Researcher: The target is a four-helix bundle copper-binding protein from Algoriphagus: MNTVNKITSSLIESCELCIDACVRCIDSCKGKPGMADCIKYCERCVDSCKDCIAANESSSLDRAVAMQHCVDACYNCAKECEKHEHDACIKCAEACRACIAECEMMLA

The starting nanobody is: EVQLVESGGGVVQPGGSLRLSCVASRIIFRLRLMAWYRQTPGNQRDWLATIFRGGRTDYADSVKGRFTVSRDNAKNTVYLQMNSLRPEDTALYYCRDLIYNYWGQGTLVTVSS

A model of the two together, with the target as the first chain:
Amino acid sequence: MNTVNKITSSLIESCELCIDACVRCIDSCKGKPGMADCIKYCERCVDSCKDCIAANESSSLDRAVAMQHCVDACYNCAKECEKHEHDACIKCAEACRACIAECEMMLA
Amino acid sequence: EVQLVESGGGVVQPGGSLRLSCVASRIIFRLRLMAWYRQTPGNQRDWLATIFRGGRTDYADSVKGRFTVSRDNAKNTVYLQMNSLRPEDTALYYCRDLIYNYWGQGTLVTVSS
Repeated sequence: MNTVNKITSSLIESCELCIDACVRCIDSCKGKPGMADCIKYCERCVDSCKDCIAANESSSLDRAVAMQHCVDACYNCAKECEKHEHDACIKCAEACRACIAECEMMLA
Repeated sequence: EVQLVESGGGVVQPGGSLRLSCVASRIIFRLRLMAWYRQTPGNQRDWLATIFRGGRTDYADSVKGRFTVSRDNAKNTVYLQMNSLRPEDTALYYCRDLIYNYWGQGTLVTVSS
């Protein structure tokens, strides 16, 4: 595996981990008062991570745009999730920040 | 459209084992991010396990060490091996595609004491 394929595979895995954590966070937050923003940001983060995976797998010319959108969505999601002490929110914030790091490394 | 079909449920004694299957149908396929959930009447669906495209797995504490999720990409199938079953494992078991948010119809597991 050459360096480019290894970096792209690491990014895609981080996006998948982020999706898993955000979906579990959404499931945990449904029906609970005060969690509407957390759900909203997790949903946006999931959508951005899906787009990031798709753009990187297709070698799309707009993958840099998708990665930047993913950074923005993951940042907003992490900031919101860090306001809460629920285990799912803590794990979601950690996954989002790891995903940011992977995307920023590739954008550099 | 992805269709997810679970199978392998049934009645088993405590301490027994079952293997559940989830088959995905689609012209262009690769199962990516798949999870197992279960549901008892009147309750929300509980997450049990996730399997990632590359084979990494994660489990809920309640099933860790007893349940194993695996995949066979050639067959578009995800499995849940359930060992050391307990009466509290009685539930309707679902697979879920986390990328597209599709659910199967479920397969019933009954652990009779």

Modeller: Every structure and outcome here is a prediction, and none comes from a binding measurement.

Researcher: Numbering sequentially along each chain, what does L33K in the binder's CDR1 do?

Modeller: The starting design has no reliable placement on the target, so Leu33 has no assignable contacts. The modelled interface deteriorates, and the edit is dropped. The mutant cannot be placed reliably either, so contacts offer no explanation.

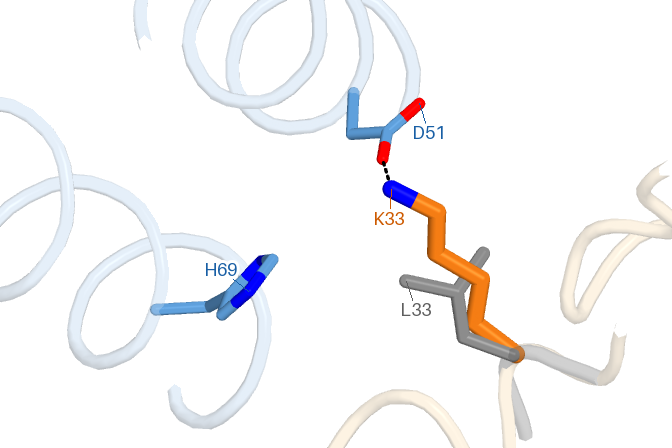
L33K near target Asp51 and His69, with the old binder laid onto the new pose, the old side chain gray, the new orange and target residues blue. Each close-up shows one of several predicted models, with close polar atoms joined by dashes; the description keeps to bonds found in a majority of the models.

Researcher: What about L98R in CDR3?

Modeller: Leu98 likewise has no known partners. The modelled interface is essentially unchanged, and the parent sequence stays. With arginine, the binder's placement remains uncertain.

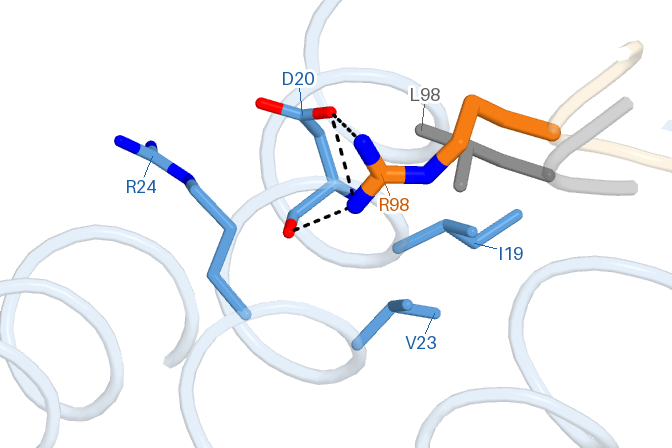
L98R with target Ile19, Asp20, Val23 and Arg24.

Researcher: And F52T with G54Y, both in CDR2?

Modeller: Neither Phe52 nor Gly54 has dependable contacts. The modelled interface improves greatly, and this mutant becomes the parent sequence. The binder now settles against the target's helices: its Thr52 hydrogen-bonds to and rests against target Glu13, while its Tyr54 lies on target Ser9, Ile12 and Glu13. A small hydroxyl side chain plausibly suits this acidic patch better than a phenyl ring, but neither edit can be credited alone.

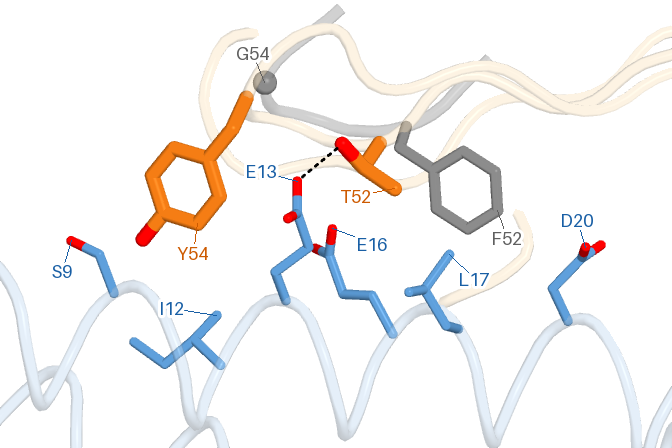
F52T and G54Y with target Ser9, Ile12, Glu13 and Glu16.

Researcher: How does L33Y fare on that background?

Modeller: Leu33 now sits against target Glu16 and Ile19. With tyrosine, the modelled interface deteriorates sharply, so leucine stays. The binder loses its defined placement, suggesting that the ring is too bulky for this spot.

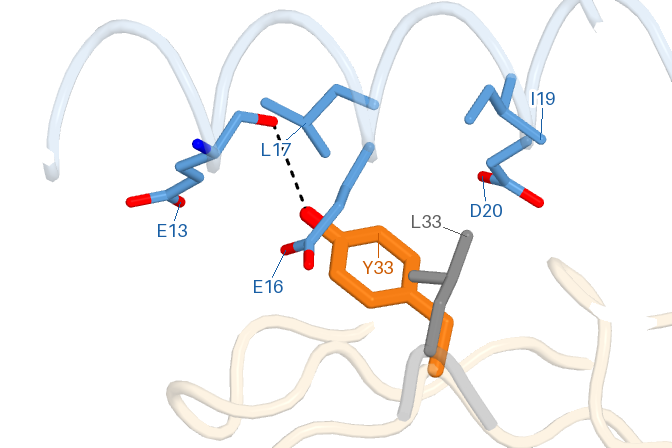
L33Y with target Glu16, Ile19 and Asp20.

Researcher: What happens with L33W and R53K together?

Modeller: Leu33 has those same partners. Binder Arg53 touches target Ile12 and Glu16, makes a backbone hydrogen bond with Glu16, and forms salt bridges to Glu16 and Glu57. The modelled interface deteriorates severely, and neither edit is kept. No trustworthy placement emerges. Tryptophan may crowd the helix, and lysine may span two carboxylates less well than arginine's broad charged group, but the effects cannot be separated.

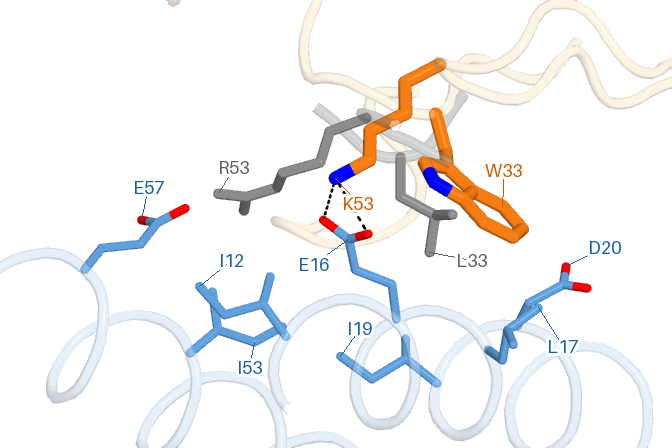
L33W and R53K with target Ile12, Glu16, Ile19 and Glu57.

Researcher: What does Y54L do?

Modeller: Tyr54 covers target Ser9, Ile12 and Glu13. The modelled interface holds about level, leaving the parent sequence in place. Leu54 only grazes Glu13, while binder Thr52 gains contact with target Glu16. The ring's packing appears dispensable.

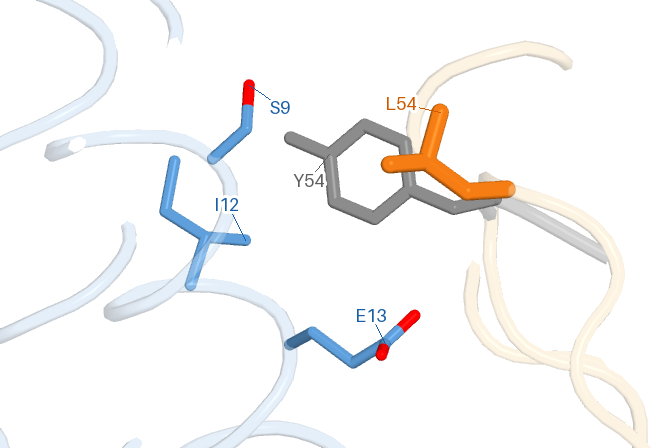
Y54L with target Ser9, Ile12 and Glu13.

Researcher: And T50I in CDR2 with I99E in CDR3?

Modeller: Thr50 touches and hydrogen-bonds to target Asp20, and Ile99 has a backbone hydrogen bond with target Lys50. Here the modelled interface deteriorates, and both edits are discarded. Ile50 still touches Asp20 but loses the bond, while Glu99 keeps its backbone bond and leans on Lys50. Binder Asp58 also loses its salt bridge to target Arg24 and its proximity to Asp20. Leaving that target carboxylate without its hydroxyl partner may be part of the cost.

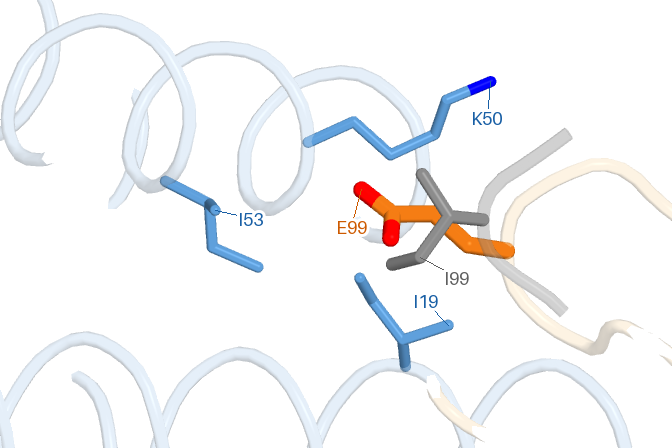
I99E with target Ile19, Lys50 and Ile53.

Researcher: What about Y54S?

Modeller: This again removes the ring lying over target Ser9, Ile12 and Glu13. There is no appreciable change in the modelled interface, and tyrosine stays. Ser54 hydrogen-bonds to Glu13 in place of binder Thr52, which gains contact with target Glu16, and binder Arg56 forms a salt bridge to Glu13. Rearranged polar contacts may make up for the lost packing.

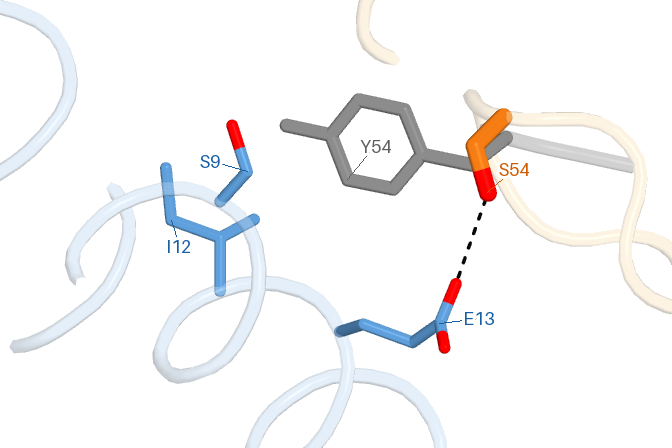
Y54S with target Ser9, Ile12 and Glu13.

Researcher: How do L33S and Y54K fare together?

Modeller: Leu33 rests on target Glu16 and Ile19, and Tyr54 on target Ser9, Ile12 and Glu13. The modelled interface deteriorates greatly, so the parent sequence stands. Ser33 hydrogen-bonds to Glu16 but gives up the packing, and Lys54 merely brushes target Met1, Ser9 and Glu13. Since position 54 tolerates leucine and serine, losing Leu33's nonpolar contact is the likelier cause, although lysine could contribute.

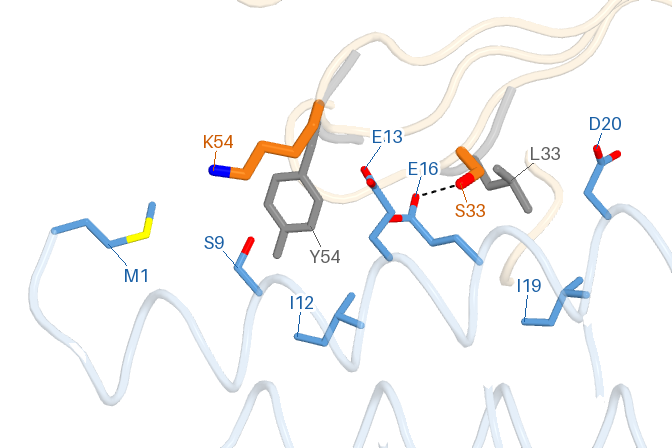
L33S and Y54K with target Ser9, Glu13, Glu16 and Ile19.

Researcher: What about L98F with I99W?

Modeller: Leu98 touches target Asp20, and Ile99 has its backbone bond with target Lys50. The modelled interface deteriorates, and the pair is dropped. Phe98 reaches target Ile19, Asp20 and Val23, while Trp99 keeps the bond and presses against target Lys50 and Ile53. Binder Tyr37 gains a hydrogen bond to target Asp27, but binder Thr52 loses its bond to target Glu13. Added bulk in CDR3 may shift the binder at CDR2's expense.

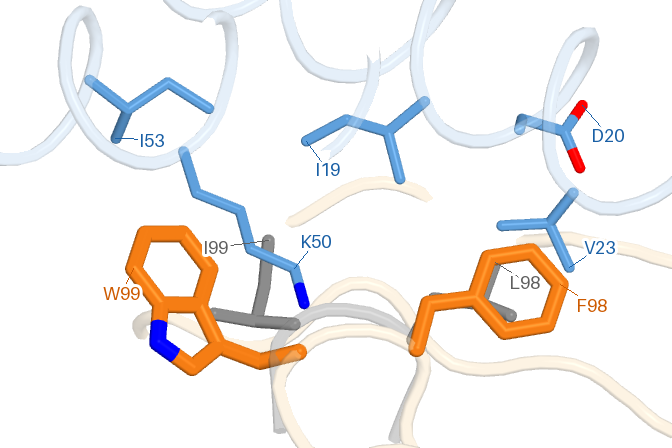
L98F and I99W with target Ile19, Asp20, Val23, Lys50 and Ile53.

Researcher: And Y100K with N101D, further along CDR3?

Modeller: Neither Tyr100 nor Asn101 touches the target consistently. The modelled interface improves, and both edits join the parent sequence. The new residues make no lasting target contact either, though binder Leu98 now reaches target Val23. An indirect effect on the loop's shape is possible, but the contacts do not really explain the gain.

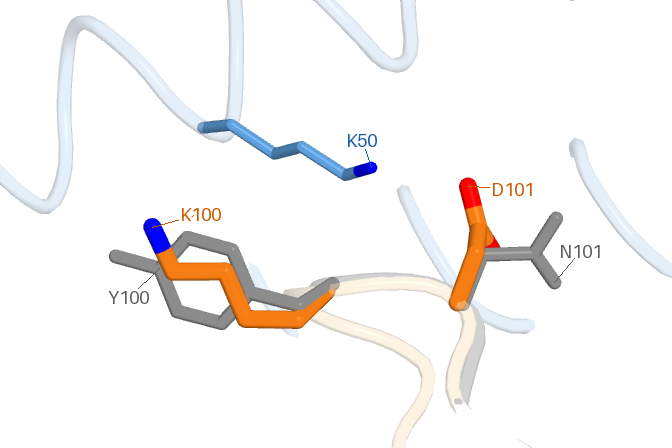
Y100K and N101D with target Lys50.

Researcher: What do T52A and D58Y do?

Modeller: Thr52 hydrogen-bonds to target Glu13. Asp58 forms a salt bridge with target Arg24 while lying near the like charge of target Asp20. The modelled interface deteriorates steeply, and neither edit survives. Ala52 scarcely meets target Glu16, and Tyr58 lies on target Leu17. Binder Arg53 loses its backbone bond with Glu16, and binder Tyr54 and Arg56 lose their packing against target Ile12 and Glu13, respectively. Removing polar anchors seems to loosen much of CDR2, though either edit could be responsible.

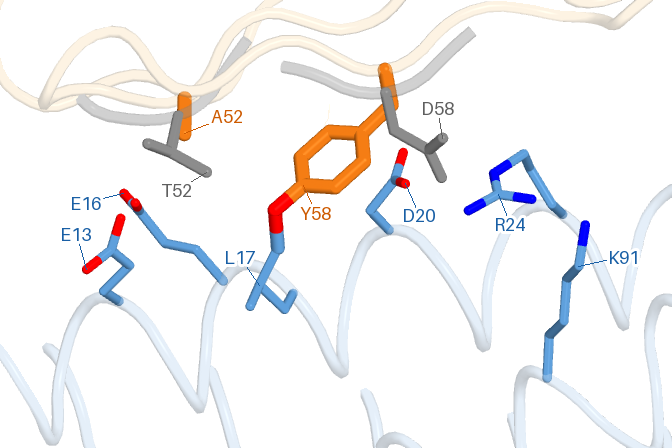
T52A and D58Y with target Glu13, Glu16, Leu17, Asp20 and Arg24.

Researcher: What about R32K in CDR1?

Modeller: Arg32 makes only glancing contact with target Glu16. With lysine, the modelled interface improves, and this mutant becomes the parent sequence. Lys32 forms a salt bridge with target Glu57. Binder Thr52 gains packing against target Glu13, while binder Leu98 leaves target Val23. The charge is unchanged, so lysine's shape probably places it better beside the carboxylate.

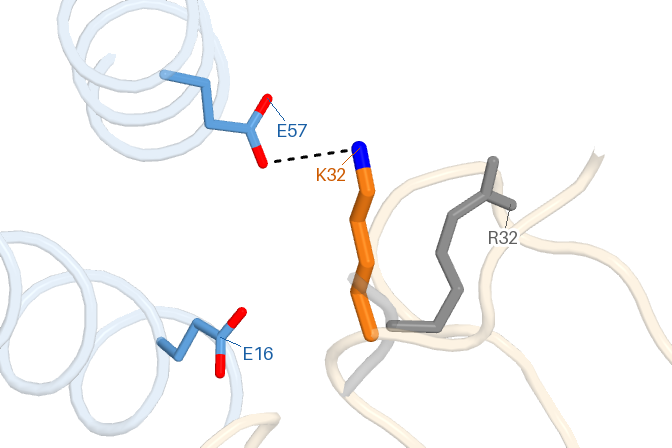
R32K with target Glu16 and Glu57.

Researcher: And D58E with L98G?

Modeller: Asp58 pairs with target Arg24 close to target Asp20, which Leu98 touches. The modelled interface comes out much the same, and the parent sequence is retained. Glu58 just skims target Leu17, Gly98 hardly reaches target Ile19 and Lys50, and binder Leu33 gains contact with Asp20. Relief from charge repulsion may offset the lost salt bridge, and Leu98's side chain appears to contribute little.

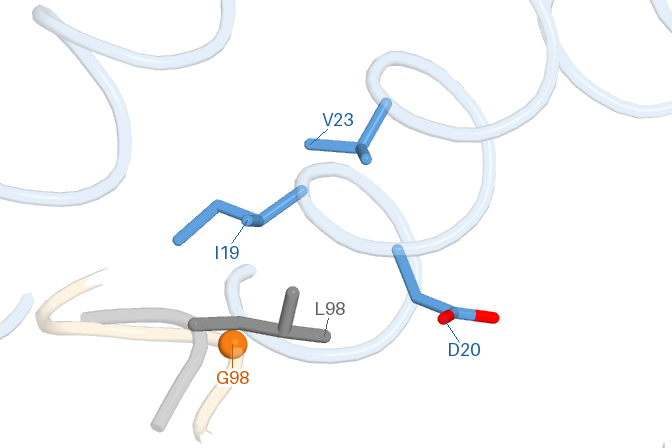
L98G with target Ile19, Asp20 and Val23.

Researcher: How does Y54P fare?

Modeller: Tyr54 now hydrogen-bonds to target Ser9 as well as covering Ser9, Ile12 and Glu13. The modelled interface deteriorates by a wide margin, so tyrosine remains. Pro54 touches only Glu13, binder Lys32 loses its salt bridge to target Glu57, and binder Arg53 comes off target Ile12. Because leucine and serine are tolerated, proline's backbone constraint is a likelier cause than the missing aromatic ring.

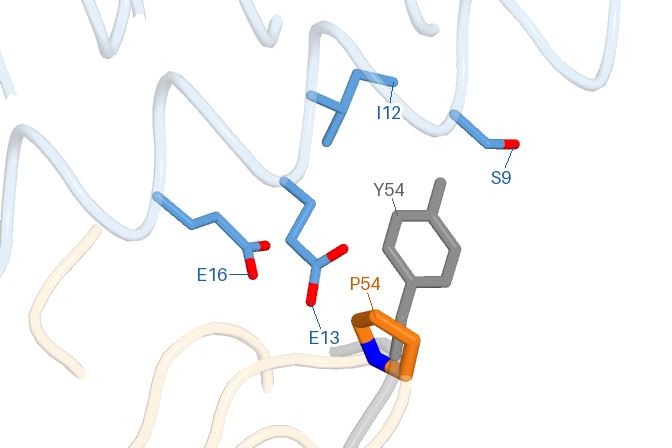
Y54P with target Ser9, Ile12, Glu13 and Glu16.

Researcher: What happens with T50N and R56H?

Modeller: Thr50 touches and hydrogen-bonds to target Asp20, and Arg56 lies along target Glu13 and Leu17. The modelled interface deteriorates, and the edits are left out. Asn50 keeps the bond without the packing, His56 touches only Leu17, and binder Leu98 regains target Val23. A looser fit at Asp20, or less reach and positive charge near Glu13, could account for it.

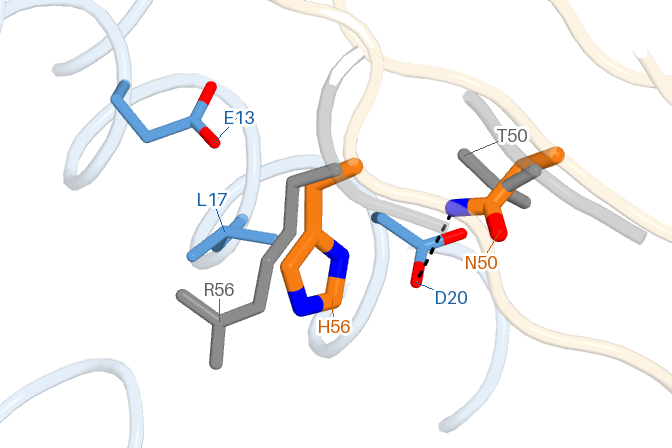
T50N and R56H with target Glu13, Leu17 and Asp20.

Researcher: Which design is best overall?

Modeller: The one carrying R32K, F52T, G54Y, Y100K and N101D, whose modelled interface improves greatly on the start and is predicted with confidence: EVQLVESGGGVVQPGGSLRLSCVASRIIFRLKLMAWYRQTPGNQRDWLATITRYGRTDYADSVKGRFTVSRDNAKNTVYLQMNSLRPEDTALYYCRDLIKDYWGQGTLVTVSS

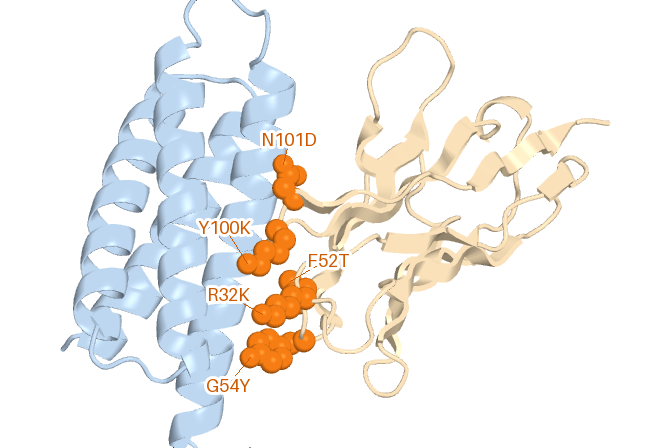
The whole final complex, with the target pale blue, the binder pale orange and side chains that differ from the start as orange spheres.

Researcher: What does this target want from a binder?

Modeller: The predictions favor hydrogen-bond donors and positive charges against an acidic helical face, mostly from CDR2. Small hydroxyl side chains, binder Thr50 and Thr52, engage target Asp20 and Glu13. Binder Arg53 bridges target Glu16 and Glu57, binder Lys32 also pairs with Glu57, and binder Arg56 lies across target Glu13 and Leu17. Among these, only Lys32 is supported by an isolated edit.

They also favor a medium nonpolar side chain, binder Leu33, against target Glu16 and Ile19, and the binder pair Lys100 and Asp101 for unclear reasons. Binder Trp47 and Asp58 meet target Arg24, although that salt bridge seems expendable, and binder Ile99 supplies a backbone bond with target Lys50. Binder position 54 accepts tyrosine, leucine or serine.

In the binder, the predictions disfavor proline at 54, aromatic or polar replacements at 33, paired aromatics at 98 and 99, and combinations that remove the hydroxyl at 50 or 52.